Target, a Cu+-exporting ATPase from Bacteroidota: MENSIKHTYQIGGMSCGGCVATVKNRLSSAPGVTSVSVDLAKKEAEITSSAIIKADTLQDALKNTHYTIAELKSV

Starting antibody Fv, numbered sequentially along each chain: VH: EVQLVQSGAEVKKPGASVKVSCKASGYTSTNYDIHWVRQAPGQGLEWIGGILPESGAAKYRQKFQGRVTMTADTSTSTVYMELSSLRSEDTAVYYCAREGIDDDDGHYIFGLAVWGQGTLVTVSS VL: DVQVTQSPSSLSASVGDRVTITCRSSQSLLDSNGKNYLSWYLHKPGKAPQLLIYEASRRASGVPDRFSGSGSGTDFTLTISSLQPEDFATYYCMQAWDYPFTFGQGTKVEIK

Here is the predicted structure of the unmutated complex.
Amino acid sequence: MENSIKHTYQIGGMSCGGCVATVKNRLSSAPGVTSVSVDLAKKEAEITSSAIIKADTLQDALKNTHYTIAELKSV
Amino acid sequence: EVQLVQSGAEVKKPGASVKVSCKASGYTSTNYDIHWVRQAPGQGLEWIGGILPESGAAKYRQKFQGRVTMTADTSTSTVYMELSSLRSEDTAVYYCAREGIDDDDGHYIFGLAVWGQGTLVTVSS
Amino acid sequence: DVQVTQSPSSLSASVGDRVTITCRSSQSLLDSNGKNYLSWYLHKPGKAPQLLIYEASRRASGVPDRFSGSGSGTDFTLTISSLQPEDFATYYCMQAWDYPFTFGQGTKVEIK
């Protein structure tokens, strides 16, 4: 009985080795986030949470950085 | 095979702007940052900035902040770098480069694996 | 900013020589997974730069095995085991640990 949601987001400005740790730590601090998995090659973060989290909330966790977060565009 | 093809050489006067294009083929440009690097005569390589085409997120070297804009058109697999308020010291060969290697070899990484042929921008009065 | 410094700035060598170029970073480029965010490039006038080595020690596709990279953290080495005529060029290291990405000053390898 696990209520777990996984969403993948695109991360802008994440092209460096040190970027991964920063993005992961910042997003893990966002309200409702259970875990964060960062894929530097895809420039993506997979957020695990108990409820849907607005992209604006995740962006707030990255404030005062140059990183951006957006919904992954489907194609 | 991945290729990056850049627009042709430009001659500009001080104070003008230049917009260089970089068209990718052999893959979509949405998953990998495109970086811009220049080399002025007698100088080494200098990173200008990078853009993730899918999101439009860009990061610029501070000395170019306010003068450079990087954009992407994913429908044509093309990224652009526009440099404004040109000065004579902006004379250089401008390269676009894709970070990453082929799918099987850590296509993510910090390495600039595929390079455009270069675009000479000459700024002279 | 993370700075990388190459040594030497130039060298003269003959075909067949072993060539060693060093790159020193102002801070560690090693992540918790054991990857080093340091790459090496070859650049000839009139040509685009060519990636030789990524992750400090991994050879890019199509790069001859006379090129090897070693080192970790802050100290890195590019070695050319037996210099060939096409290897006379300028070599750059680049760090991708943090923005802005920075290149070393370059090492020009010239024919003796």

All structures and binding outcomes here were predicted by a computer model, and none was measured.

## Variant 1

Heavy L52R replaced a CDR-H2 leucine that lay against target Lys43. The variant ranked lower than the starting design, which remained the reference. The model could not place it reliably, but a long cation beside a lysine may have been repelled.

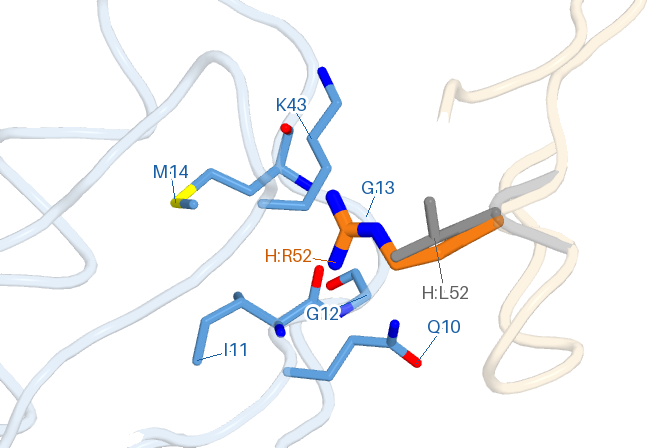
Heavy L52R on the reference pose, with the old side chain gray, the new one orange, and target residues, including Gly12 and Lys43, blue. Throughout, dashed lines are the polar contacts of just the one model drawn; the text follows the consensus of the predictions, so the two can differ.

## Variant 2

Heavy D33K came with light D98Q and Y99L. Heavy Asp33 had hydrogen-bonded to target Ser15, and light Asp98 had grazed target Cys16. Light Tyr99 had hydrogen-bonded to target Gly13 and Ser15 while packing against both, plus Cys16, Cys19 and His66.

Binding was predicted to be worse. No dependable pose emerged, though the loss of hydrogen bonds around target Ser15 was a plausible cause.

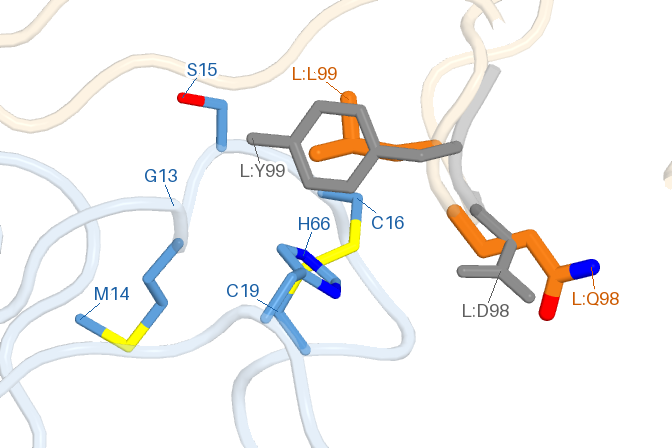
Light Y99L and D98Q on the reference pose, beside target Ser15, Cys16 and His66.

## Variant 3

Heavy N31H, Y32G and S55L changed marginal contacts. Asn31 had skimmed target Ala41, Lys42 and Lys43, Tyr32 had just reached target Ala41, and Ser55 had brushed target Gln10.

This variant ranked far higher and became the reference. Heavy Leu55 packed against target Gln10, and heavy Phe110 settled onto target Ala41. Heavy His31 remained peripheral, and heavy Gly32 held no lasting contact. Leucine's larger nonpolar surface may have helped, but the mutations were not separated.

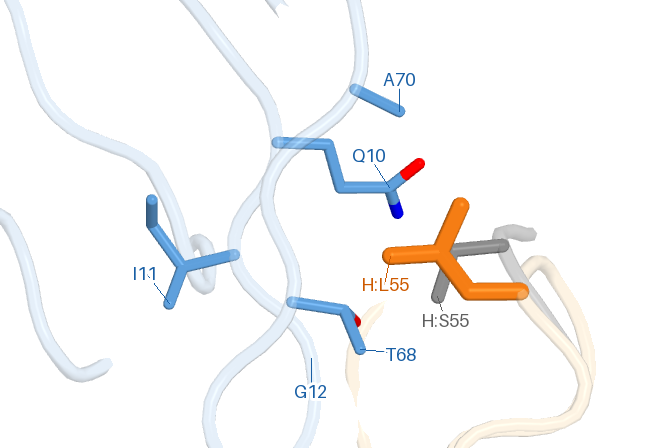
Heavy S55L near target Gln10, Gly12 and Ala70.

## Variant 4

Heavy Y108N removed a CDR-H3 ring that rested on target Ala41. The mutation was expected to hurt and was set aside.

Heavy Asn108 hydrogen-bonded to the backbone of target Ala41 and packed against Ala41 and Lys43. Heavy Asp33 gained a salt bridge to target Lys43, and heavy His107 met target Ala41 and Lys42, while light Tyr99 lost its packing on target Gly13. These changes, mostly gains, did not explain the result.

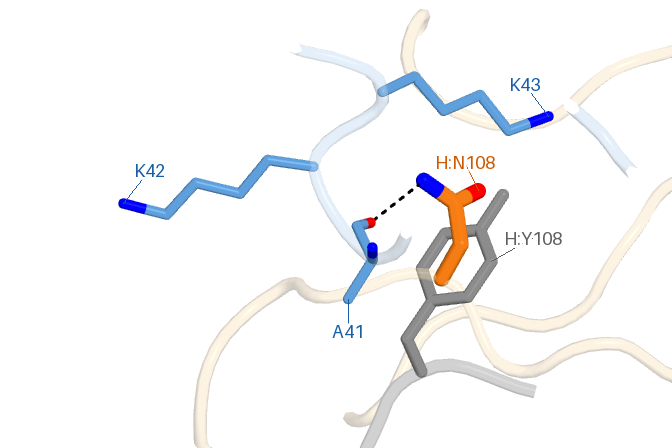
Heavy Y108N beside target Ala41, Lys42 and Lys43, with the reference laid onto the new pose.

## Variant 5

Heavy L55H exchanged the leucine covering target Gln10 for a polar ring. By the model, the variant was less likely to bind. Heavy His55 hydrogen-bonded to target Gln10 and packed against Ala70. A hydrogen bond that competes with water may have been worth less here than leucine's nonpolar contact.

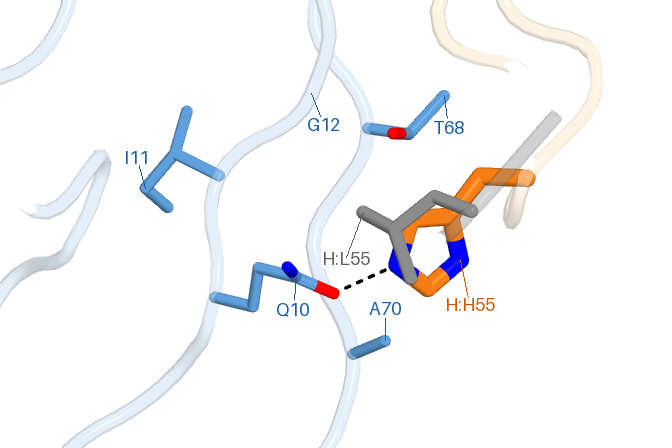
Heavy L55H beside target Gln10 and Ala70.

## Variant 6

Heavy A57L enlarged an alanine that sat against target Gly12. It ranked far lower, and the model found no convincing arrangement. Packing on a glycine means approaching the backbone closely, so there was probably no room for leucine.

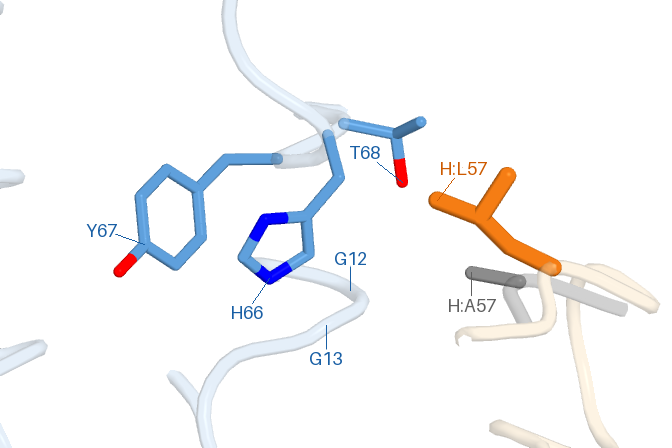
Heavy A57L on the reference pose, near target Gly12 and Thr68.

## Variant 7

Heavy H31G, L55T and H107P were combined. His31 had grazed target Ala41 and Lys43, Leu55 had covered target Gln10, and His107 had made no persistent contact.

The variant was expected to be a weaker binder. Heavy Thr55 only brushed target Gln10, Gly12 and Thr68, heavy Gly31 scarcely reached target Lys43, and heavy Pro107 found no steady partner. Reduced packing at heavy position 55 was a likely contributor, though glycine and proline can also reshape loops.

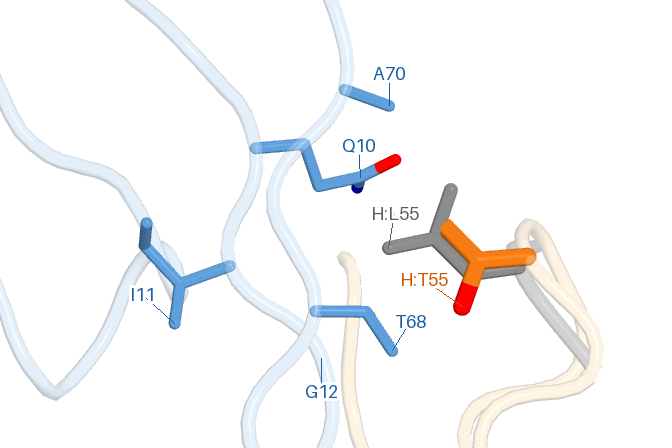
Heavy L55T near target Gln10, Gly12 and Thr68.

## Variant 8

Heavy Y108F took the hydroxyl off the tyrosine lying on target Ala41. The ranking was essentially unchanged, and the reference stayed. Phenylalanine kept the same contact, suggesting that the hydroxyl contributed little.

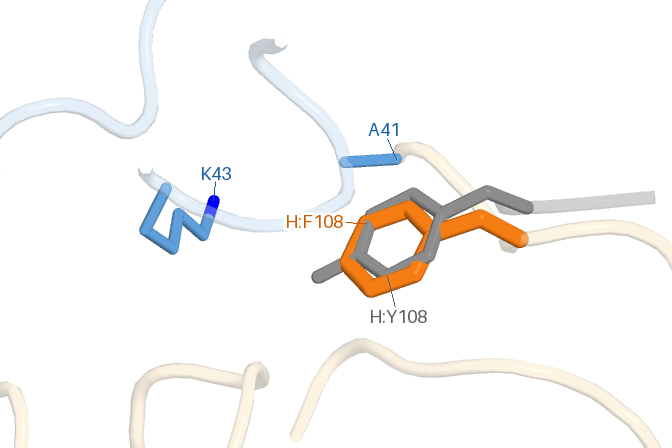
Heavy Y108F beside target Ala41 and Lys43.

## Variant 9

Heavy H31L accompanied light D98T and Y99Q. Heavy His31 had lightly touched target Ala41 and Lys43, as light Asp98 had target Cys16. Light Tyr99 had hydrogen-bonded to the backbone of target Gly13 and Ser15.

The model predicted much worse binding and gave no reliable pose. Glutamine can form hydrogen bonds, but it may have been unable to replace the ring's packing against target Cys16, Cys19 and His66.

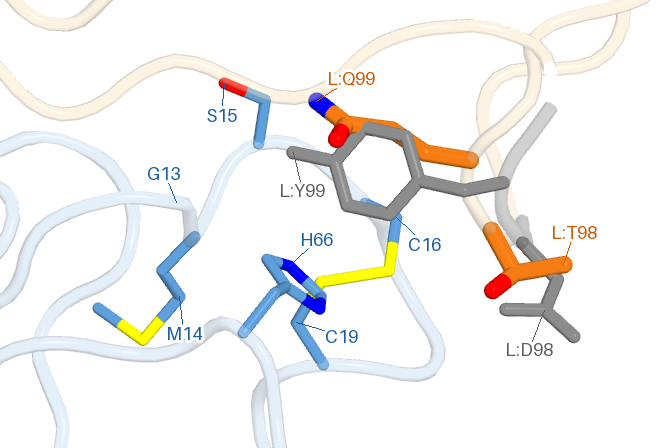
Light Y99Q and D98T on the reference pose, near target Cys16, Cys19 and His66.

## Variant 10

Heavy H31G and L55T were joined by light Y99E. Heavy His31 had skimmed target Ala41 and Lys43, heavy Leu55 had lain on target Gln10, and light Tyr99 had gripped the loop around target Ser15.

This combination ranked far lower, and its placement was uncertain. Variant 7 had shared both heavy mutations and fallen less, which cast suspicion on the glutamate. Burying a charge against the target backbone would probably be costly.

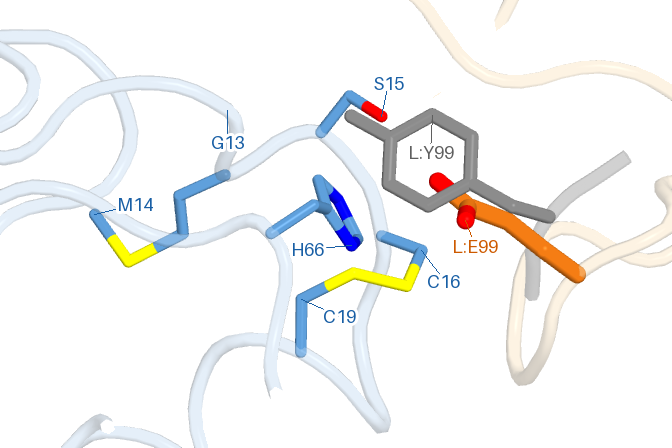
Light Y99E beside target Gly13, Ser15 and His66.

## Variant 11

Heavy A57I and E99K were paired with light Y37W. Heavy Ala57 had contacted target Gly12, and light Tyr37 target Gly17 and Leu40. Heavy Glu99 had formed a hydrogen bond to target Ser15 and a salt bridge to Lys43.

Together they were expected to hurt greatly. No trustworthy complex was obtained. Charge reversal opposite target Lys43 and crowding at either target glycine were all possible causes.

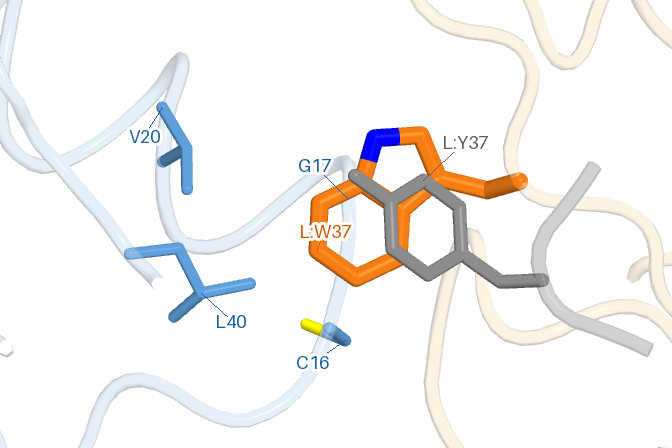
Light Y37W near target Gly17 and Leu40.

## Variant 12

Heavy D33K was tried with light Y37S and Y99L. Heavy Asp33 and light Tyr99 had both hydrogen-bonded to target Ser15, and light Tyr37 had leaned on target Gly17 and Leu40.

By the model, binding was far less likely. The new contacts could not be assigned, but losing two rings and an acid probably stripped away much of the hold on this region.

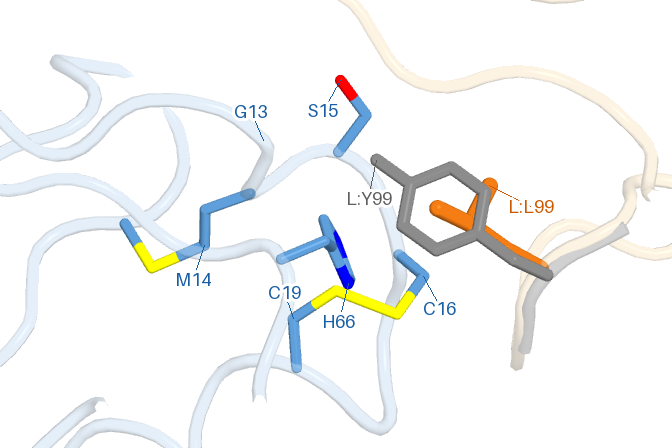
Light Y99L on the reference pose, beside target Ser15, Cys16 and Cys19.

## Variant 13

Heavy L55D and Y108L came with light Y99L. The old side chains had packed against target Gln10, Ala41 and the Ser15 loop, respectively.

The variant was expected to be a much weaker binder and had no well-defined pose. Aspartate offered little nonpolar surface, and leucine could not reproduce the side-chain hydrogen bonds of light Tyr99. Either loss may have mattered.

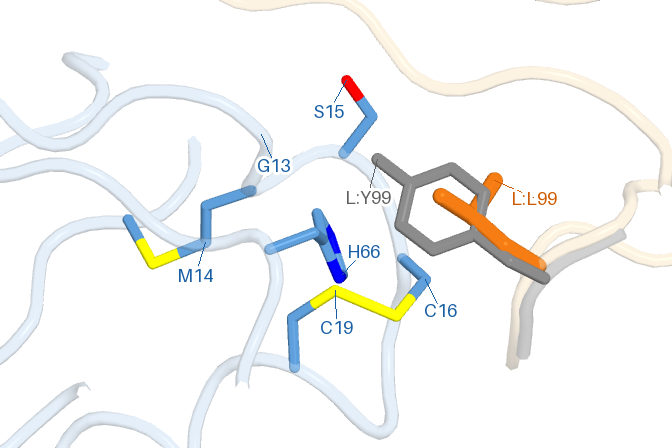
Light Y99L on the reference pose, near target Gly13, Ser15 and His66.

## Variant 14

Heavy G32Y, L52H and Y108N were made together. Gly32 had lacked a steady contact, Leu52 had rested on target Lys43, and Tyr108 on target Ala41.

The variant ranked higher and became the reference. Heavy His52 and Leu55 both packed against target Gly12, heavy Tyr32 grazed target Lys43, and heavy Glu54 gained packing and a salt bridge with target Lys73. Heavy Asn108 had no steady partner, heavy Phe110 lost its packing on target Ala41, and light Tyr99 its packing on target Gly13.

A closer fit of CDR-H2 may have outweighed these losses. Y108N alone had ranked lower, so its cost was apparently offset or dependent on its neighbours.

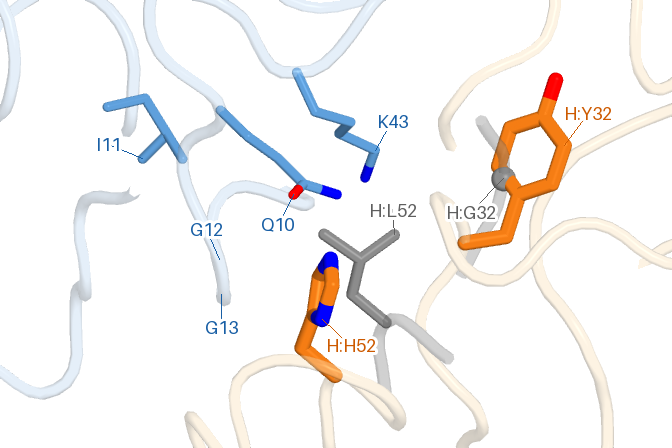
Heavy L52H and G32Y near target Gly12 and Lys43.

## Variant 15

Heavy D33F and A57W accompanied light Y99L. Heavy Asp33 had hydrogen-bonded to target Ser15, heavy Ala57 had fitted against target Gly12 and Thr68, and light Tyr99 had held the backbone of target Gly13 and Ser15.

Predicted binding was far worse, with no credible pose. The set removed hydrogen-bonding groups and put tryptophan where even leucine had seemed too large.

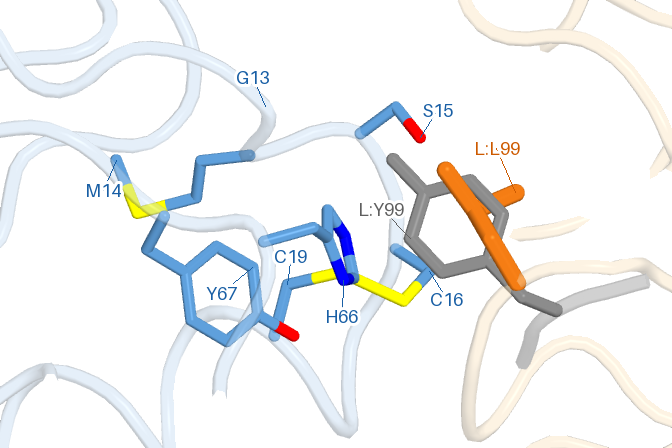
Light Y99L beside target Cys16, Cys19 and His66.

## Variant 16

Heavy H31G and A57S were combined with light Y99M. Heavy His31 had brushed target Gln10, Lys42 and Lys43, and heavy Ala57 had met target Gly12 and Thr68. Light Tyr99 had bonded to the target backbone and packed against Cys16, Cys19 and His66.

The variant ranked far lower and could not be positioned with confidence. Methionine's lack of a ring and hydroxyl was a plausible cause, although the heavy mutations may have contributed.

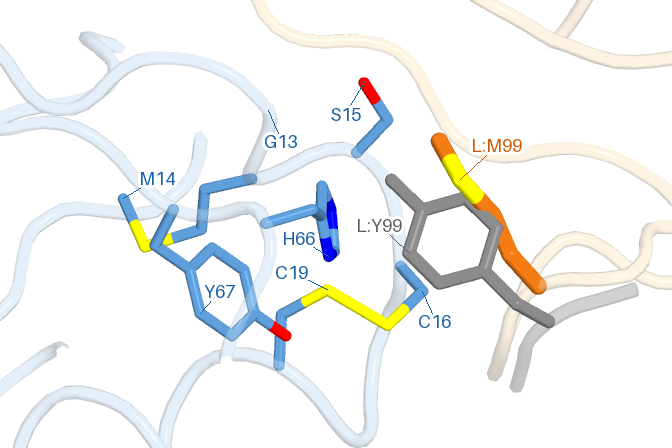
Light Y99M on the reference pose, near target Ser15, Cys19 and His66.

## Variant 17

Heavy F110A trimmed a CDR-H3 phenylalanine that only grazed target Ser15. It was predicted to bind better and became the reference.

Heavy Ala110 made no lasting contact, but heavy His31 now hydrogen-bonded to the backbone of target Ala41 and packed against Lys42 and Lys43. Removing an underused ring may have let CDR-H1 settle closer.

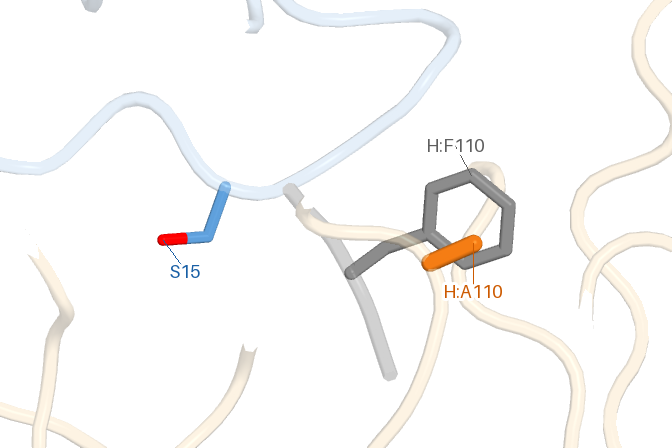
Heavy F110A beside target Ser15.

## Variant 18

Heavy D33Q came with light Y37Q and D98V. Heavy Asp33 had hydrogen-bonded to target Ser15 and paired with the charge of Lys43. Light Tyr37 had covered target Gly17 and Leu40, and light Asp98 had skimmed target Cys16.

The mutations were expected to hurt badly and were dropped. No reliable structure resulted, but glutamine could presumably replace neither the salt bridge nor the aromatic packing.

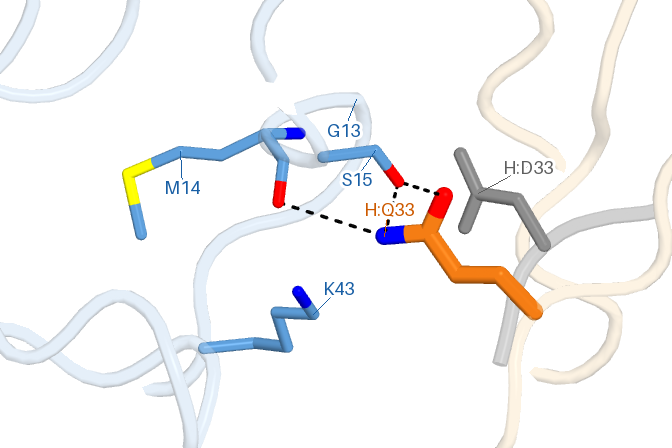
Heavy D33Q near target Ser15 and Lys43.

## Final design

Variant 17 was the best overall and ranked far higher than the start. It carried heavy N31H, L52H, S55L, Y108N and F110A, with heavy Tyr32 restored and the light chain unchanged.

Final sequence: VH: EVQLVQSGAEVKKPGASVKVSCKASGYTSTHYDIHWVRQAPGQGLEWIGGIHPELGAAKYRQKFQGRVTMTADTSTSTVYMELSSLRSEDTAVYYCAREGIDDDDGHNIAGLAVWGQGTLVTVSS VL: DVQVTQSPSSLSASVGDRVTITCRSSQSLLDSNGKNYLSWYLHKPGKAPQLLIYEASRRASGVPDRFSGSGSGTDFTLTISSLQPEDFATYYCMQAWDYPFTFGQGTKVEIK

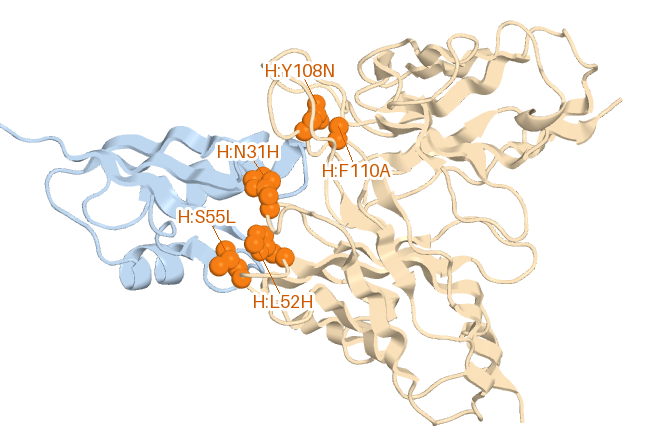
The final complex, with the target pale blue, the binder pale orange, and side chains that differ from the start as orange spheres.

## What the predictions favored

The confidently modelled final interface centred on the target stretch from Gly12 to Cys19, whose small residues leave backbone accessible to rings and hydrogen bonds. Light Tyr99 supplied both, supported by light Tyr37, Trp97 and Phe101 and by backbone bonds from light Ala96 and Trp97. Every variant lacking light Tyr99 ranked lower, though each also carried other mutations.

On the heavy chain, the predictions favored keeping the acids Asp33 and Glu99 opposite target Ser15 and Lys43, and Glu54 opposite target Lys73. They favored a small alanine at heavy 57 against target Gly12, and a nonpolar leucine at heavy 55 over target Gln10. Heavy His52 also met target Gly12, while heavy His31 and Ile109 covered target Leu40 to Lys43, although neither histidine was introduced alone.

The predictions argued against bulk at heavy 57, polar replacements at heavy 55, positive charge near target Lys43, and loss of the contacting light-chain tyrosines. At heavy 110, once the ring had little contact left, they favored alanine.